Biochemist: The target is a conjugal transfer protein from Bacillota, possibly a single domain of it.

Target sequence: MPFFITKEVNLKKELTTVKNKIRKLKDKKALIDEELEPLLIREEELENEEIVAICRKNNITIADLMAKFRKKQSEIKKSDETEKETATLINKNNNENEENTDENN

Starting minibinder: LSFFEQFSPSELRELMPELAKSYGVDPQEIERLVRALEGRGRRPDRRRLRRIIRRFLRALIEAIIARRRRRR

Predicted structure:
């Protein structure tokens, strides 16, 4: 009986050792996470403050940002419409697109 | 945090197609942010999304400044 008891005791000792190493690593991870979270919060605060500061320095408001965005979208939409009209005119004036039709098949 | 609350939910949704197109933002992430600002549900992965939106807004700010300089 000692042979089987010794083997079981050795497996339990190794299992305990591995469990302790896992616990120690989990504890270290928790400490890193605790230290990391305040830094991530502070980083975001600083990024927000930087944007606010630039806007205040240049007298830029949310309305200015939305107006600029809408103007850029309108310019993109106008350019896209011009490209579509040009493509349509090219198709009407040039039968060269018939050569490209084989590629679409 | 309170900076993003200065935008209306409608304004943030208006930015959604451009953020998806130009910055690879999943439109569902933007919708989750908007719903969170409206008090509807949980807010997963908001820090990354907020950083992307800040980069986009920074580009708009720089464009406004550049245009104002050309008018001089």

Structural biologist: All structures and binding outcomes here come from computational prediction, not measurement.

Biochemist: Would ordering the binder with E11M, R54M and I64Q give me a better design?

Structural biologist: No, a far worse one is predicted, with no reliable placement on the target. In the parent sequence, E11 rests on target M66, and I64 on target I60, D64, L65 and K68. Binder R54 forms salt bridges with target E44 and E47 and a hydrogen bond to N48. Methionine can make no salt bridge and glutamine is polar, so either could hurt.

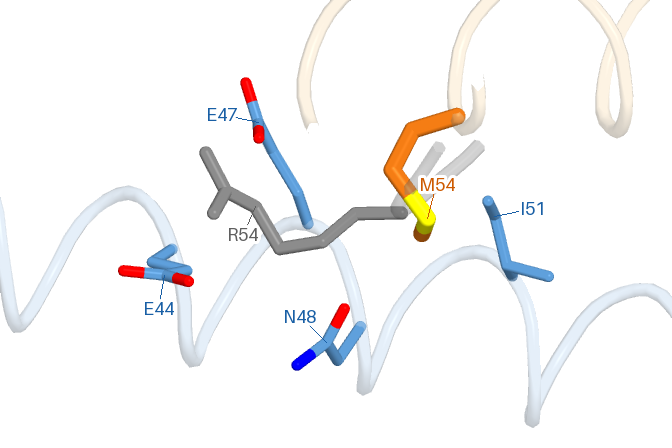
R54M beside target E44, E47, N48 and I51, with the old side chain gray, the new one orange and target residues blue. Here and below, any dashes link polar atoms that lie close in one sampled model; the description keeps to bonds found in a majority of the models.

Biochemist: Is the E14L, L15H, E18F variant a weaker or stronger partner?

Structural biologist: Weaker, the prediction suggests. In the binder's first helix, E14 pairs with target R70, L15 covers target M66 and F69, and E18 hydrogen-bonds to target Q73. With the substitutions the binder shifts: L14 has no stable partner, while H15 and F18 only graze target Q73 and K72, respectively.

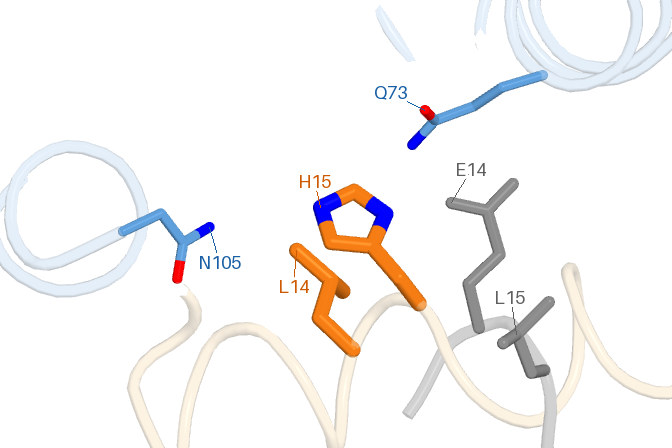
E14L and L15H with target Q73 and N105, the old binder overlaid on the new pose.

Biochemist: Do E11S, E14D and R68F tend to improve or spoil binding?

Structural biologist: They are predicted to spoil it badly, leaving no dependable pose. Binder R68 normally pairs with target D64 and hydrogen-bonds to the backbone of target N58, which phenylalanine's ring cannot do. The shorter side chains at 11 and 14 may also reach target M66 and R70 less easily.

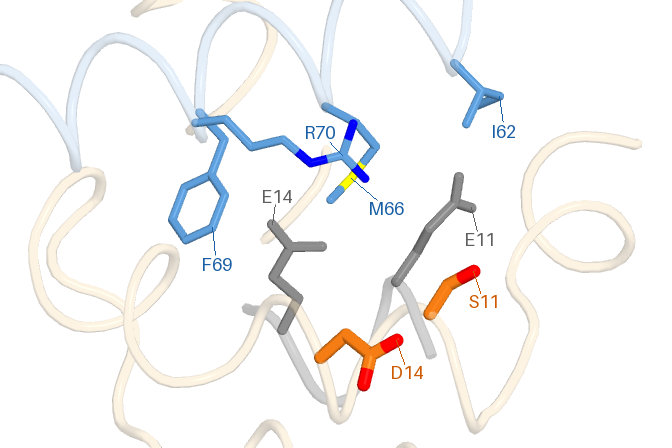
E14D and E11S overlaid on the earlier pose, with target I62, M66, F69 and R70.

Biochemist: Classify Q6L, L15W and F56Y together as affinity-enhancing, affinity-reducing or neutral.

Structural biologist: Roughly neutral in the model, so the parent sequence stays. The pose shifts, but each position keeps its target partners: I62 for L6, M66 and F69 for W15, and F69 for Y56. All three can offer nonpolar surface, which probably suits this greasy patch.

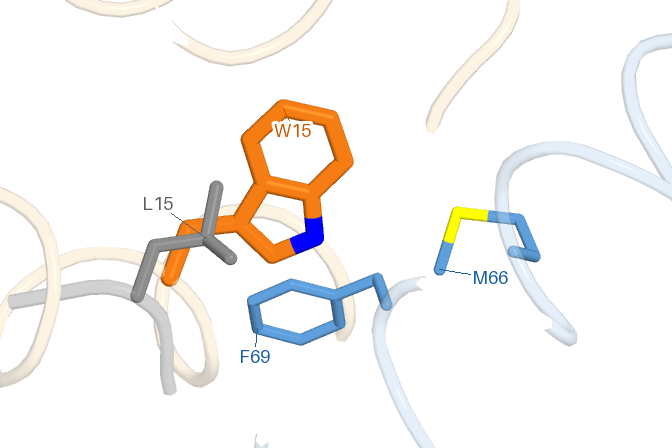
L15W with target M66 and F69, the old binder overlaid on the new pose.

Biochemist: Judge L15E, R51Y and F56L: does binding drop?

Structural biologist: Yes, predicted binding drops sharply, and the binder's position becomes uncertain. L15E puts a charge where leucine meets target M66 and F69. R51Y removes the charge that pairs with target E43 and E47, and F56L takes a ring away from target F69. Any could contribute.

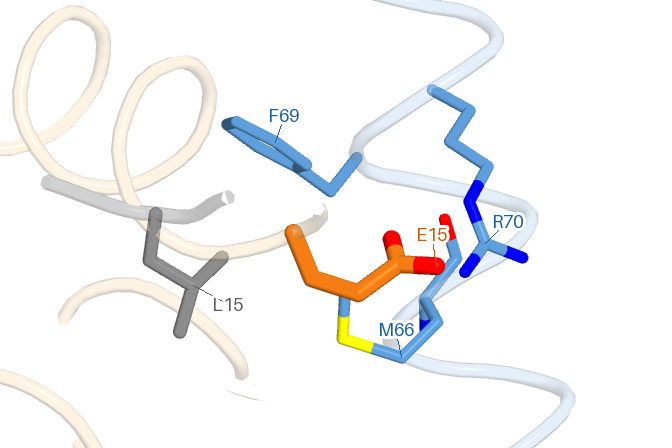
L15E overlaid on the earlier pose, with target M66, F69 and R70.

Biochemist: Would E14L, R47V and I61E give me a better binder?

Structural biologist: No, a much worse one is expected, without a credible pose. Binder I61, in the third helix, sits against target C55 and L65, where burying a carboxylate is probably costly. The other substitutions remove charges that pair binder E14 with target R70, and binder R47 with target E37 and E44.

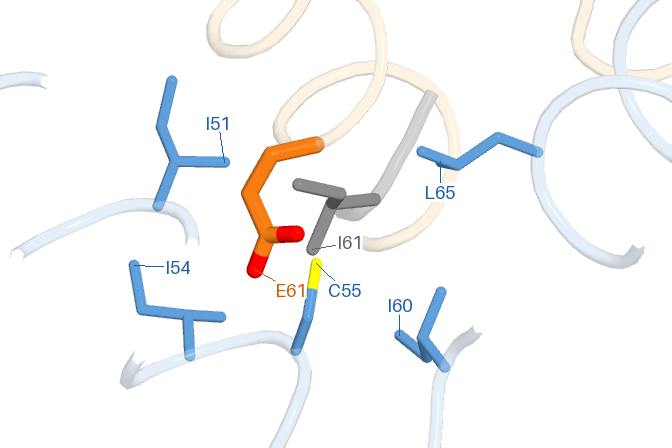
I61E overlaid on the earlier pose, with target I51, I54, C55, I60 and L65.

Biochemist: Is the E18M, L19A, S22E variant a weaker or stronger partner?

Structural biologist: Stronger, by prediction, and all three enter the parent sequence. Where E18 touches target F69 and Q73, the flexible, nonpolar M18 also reaches K72 and I76. Binder position 22 gains a salt bridge to target K72, while 19 has no steady contact before or after. Wider coverage may help, but this round cannot assign credit.

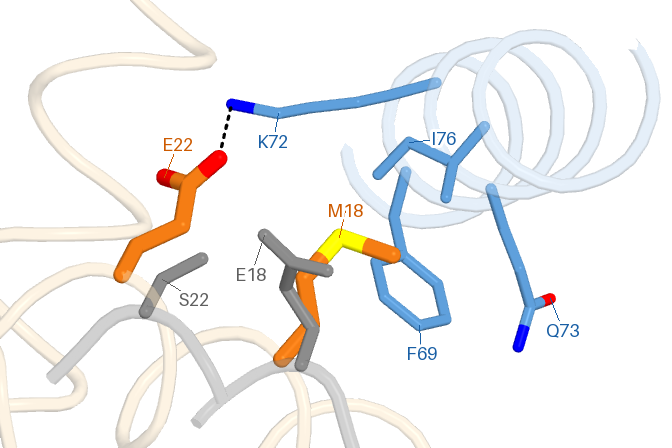
E18M and S22E with target F69, K72, Q73 and I76.

Biochemist: Do E11Y, L15W and R51H tend to improve or spoil binding?

Structural biologist: They tend to spoil it in the model. The binder shifts, Y11 leaves target M66, and W15 keeps target F69 but loses M66. H51 gives up the bridge to target E43 and only brushes E47. Since W15 is tolerated in round four, its companions or the changed parent sequence may matter.

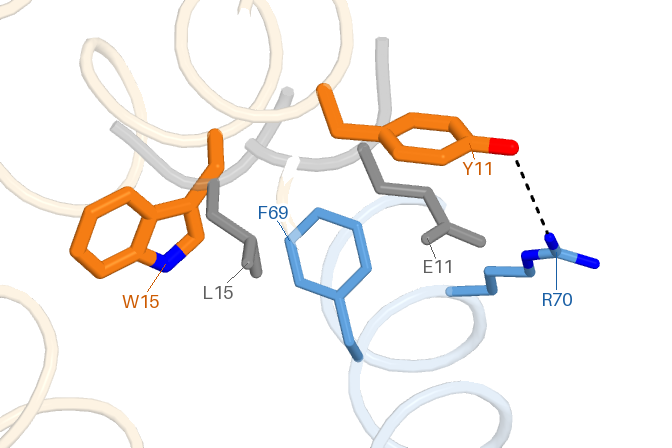
L15W and E11Y with target F69 and R70, the old binder overlaid on the new pose.

Biochemist: How would you classify F3H, I64V and R68M?

Structural biologist: Affinity-reducing, as computed, with a shifted pose. F3, in the binder's opening loop, lies on target N48, I51 and V52, whereas the more polar histidine finds no lasting contact. V64 loses isoleucine's packing and just skims target F69. M68 touches target I60 but forfeits the bonds to target N58 and D64.

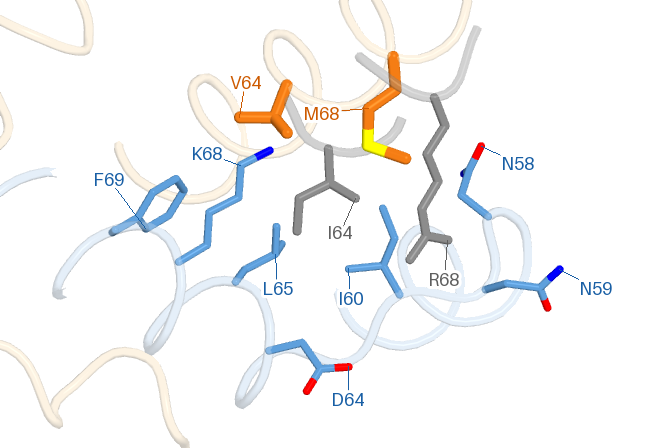
I64V and R68M with target N58, N59, I60, D64, L65, K68 and F69.

Biochemist: Judge L15Y, R54M and I64W: does binding drop?

Structural biologist: Yes, steeply in the prediction, and no convincing complex emerges. Binder 54 again loses the charge that pairs with target E44 and E47. Tyrosine at 15 might crowd target M66 and F69, and tryptophan at 64 target I60 and L65. Both R54M variants fare very poorly, but both also replace binder I64, so the cause stays open.

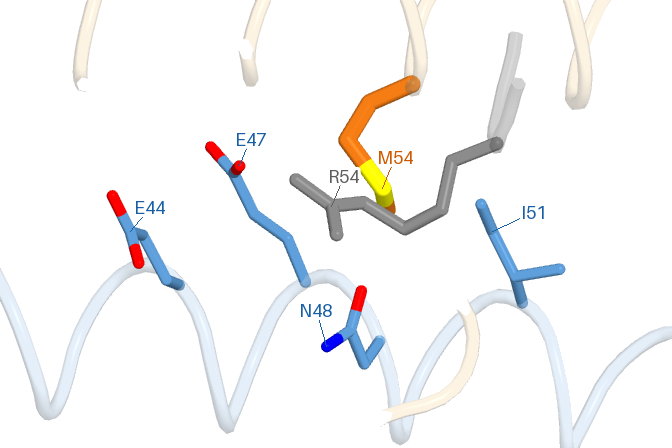
R54M with target E44, E47, N48 and I51.

Biochemist: Would ordering M18E, A19I and I30F give me a better binder?

Structural biologist: No, an equivalent one is predicted, so the parent sequence stands. E18 keeps target F69 and hydrogen-bonds to Q73, but lets go of K72 and I76. Binder E22 loses its bridge, and positions 19 and 30 still lack steady target contacts. Methionine's wider reach therefore seems dispensable in this combination.

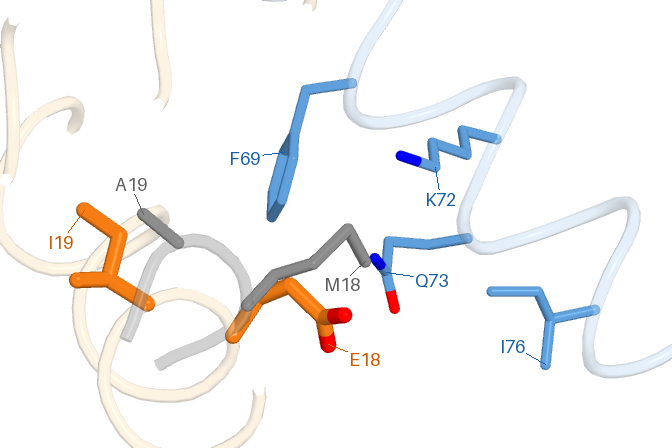
M18E and A19I with target F69, K72, Q73 and I76.

Biochemist: Is the L15I, E22S, R55E variant a weaker or stronger partner?

Structural biologist: It is modelled as stronger and becomes the parent sequence. I15 meets target M66 and F69 just as leucine does. Restoring S22 removes the bridge to target K72, so that pairing appears unnecessary, and binder 55 has no steady partner either way. The contacts do not explain the gain.

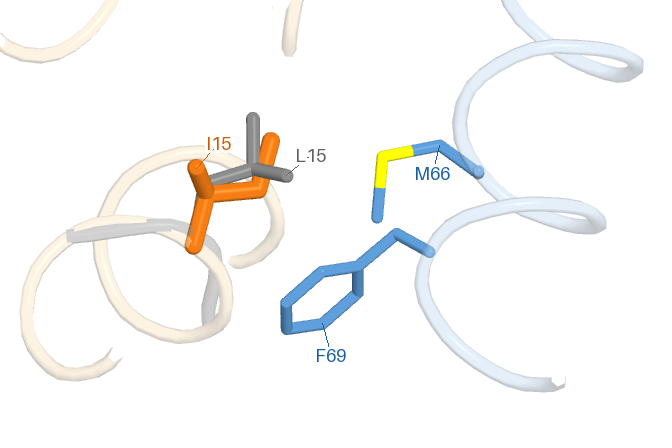
L15I with target M66 and F69.

Biochemist: Do E14D, R50I and I65H tend to improve or spoil binding?

Structural biologist: They spoil predicted binding severely. D14 retains the bridge to target R70, but I50 touches target E44 without arginine's charge pairing. H65 gains a hydrogen bond to target N58 while losing target I60. Binder R51 also loses its bridges to target E43 and E47, so a weaker hold on the acidic stretch may contribute.

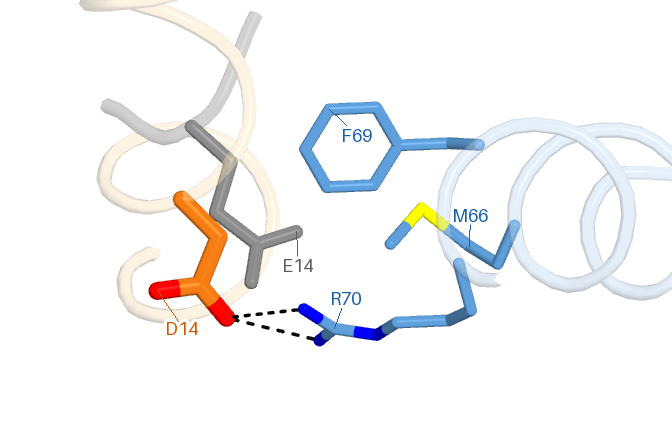
E14D with target M66, F69 and R70.

Biochemist: Classify the Q6I, M18T, R43N variant.

Structural biologist: Affinity-reducing, according to the prediction. Binder 6 stays on target I62, but the short T18 keeps only target F69, losing K72, Q73 and I76. Unlike glutamate there, it misses Q73. Neutral N43 also drops arginine's bridge to target E37. Either loss might matter.

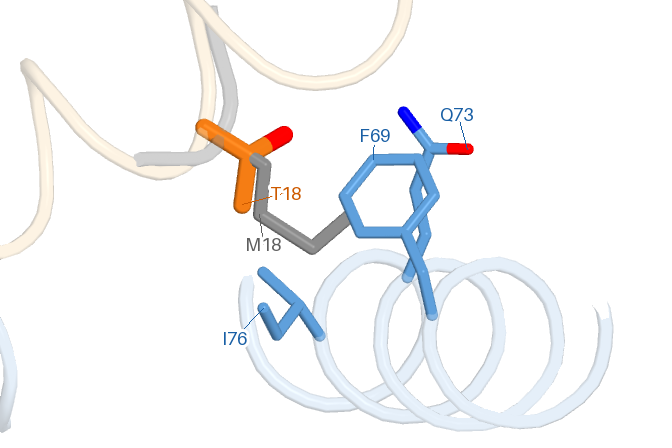
M18T with target F69, Q73 and I76, the old binder overlaid on the new pose.

Biochemist: Judge F3Y, L60I and A63W: does binding drop?

Structural biologist: Yes, the computed drop is large. Y3 keeps phenylalanine's partners and adds target I62, and W63 lies on target K68 and K72, where alanine hardly reaches K68. However, binder 60 trades target K68 and F69 for L65, and binder M18 loses target K72. Added bulk or altered branching may disturb the fit, though the contacts leave this unclear.

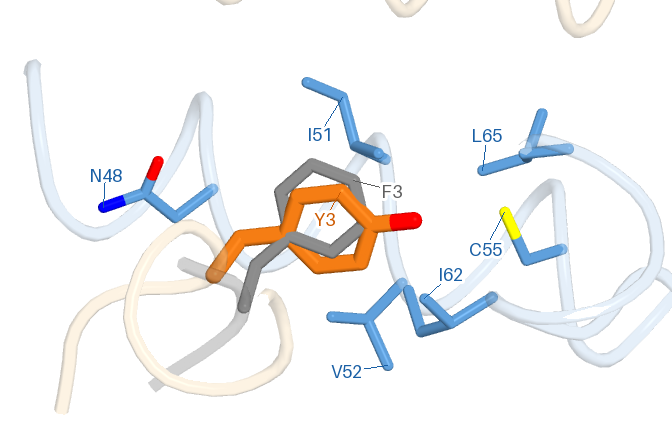
F3Y with target N48, I51, V52, C55, I62 and L65.

Biochemist: Would E11I, R43S and I61L give me a better binder?

Structural biologist: No, a worse one is expected. I11 stays on target M66, and L61 adds target I54 and I60 to C55 and L65. S43 loses the bridge to target E37. Both variants lacking binder R43 decline, which hints that its charge helps, though neither isolates it.

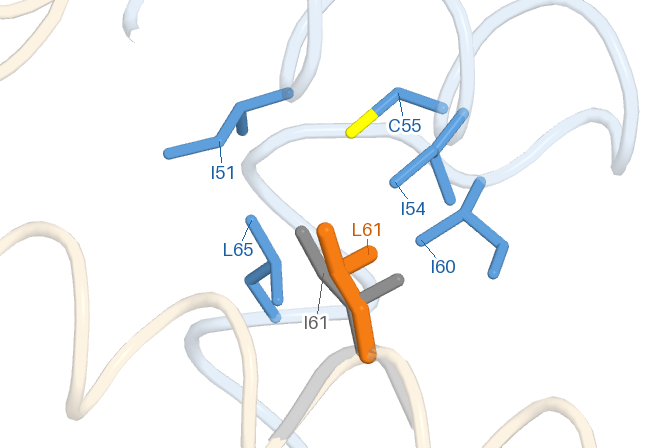
I61L with target I51, I54, C55, I60 and L65.

Biochemist: Is the E11P, R47N, I65L variant a weaker or stronger partner?

Structural biologist: Much weaker, the model indicates. P11 still touches target M66, although proline can strain a helix, and binder 65 keeps target N58 and I60. N47 loses arginine's bridge to target E37 and its contact with L40, while binder R51 releases target E43. Lost charge pairing is a plausible contributor.

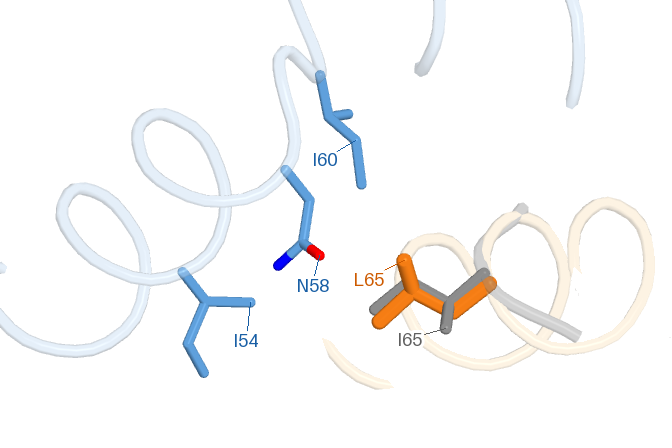
I65L with target I54, N58 and I60.

Biochemist: Which design is best overall?

Structural biologist: The one from round twelve, carrying L15I, E18M, L19A and R55E. It is predicted to bind far better than the start, with a confidently modelled interface.

Final sequence: LSFFEQFSPSELREIMPMAAKSYGVDPQEIERLVRALEGRGRRPDRRRLRRIIREFLRALIEAIIARRRRRR

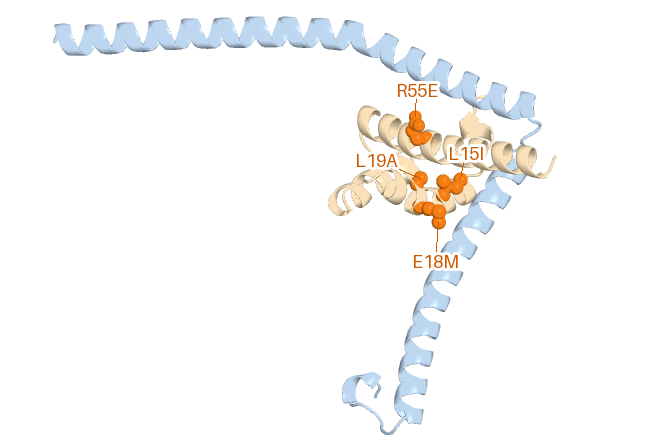
The final complex, with the target pale blue, the binder pale orange and side chains differing from the start as orange spheres.

Biochemist: What does this target want from a binder?

Structural biologist: The predictions favor arginines at binder 43, 47, 50, 51, 54 and 58, facing the target's acidic E37, E43, E44, E47 and E50. Binder R68 likewise pairs with target D64, and binder E14 with target R70.

They also favor nonpolar packing. Binder F3 covers target I51 and V52, and F7 covers target I62 and M66. Binder I15, M18, F56 and L60 gather around target F69, while isoleucines at binder 61, 64 and 65 cover target C55, I60 and L65. Position 18 seems to suit a long side chain, either methionine or glutamate.

The predictions discourage removing those arginines or putting charged or strongly polar residues at binder 15, 61 and 64. Extra contacts alone do not guarantee a gain. Because the substitutions come in groups, each preference remains an inference.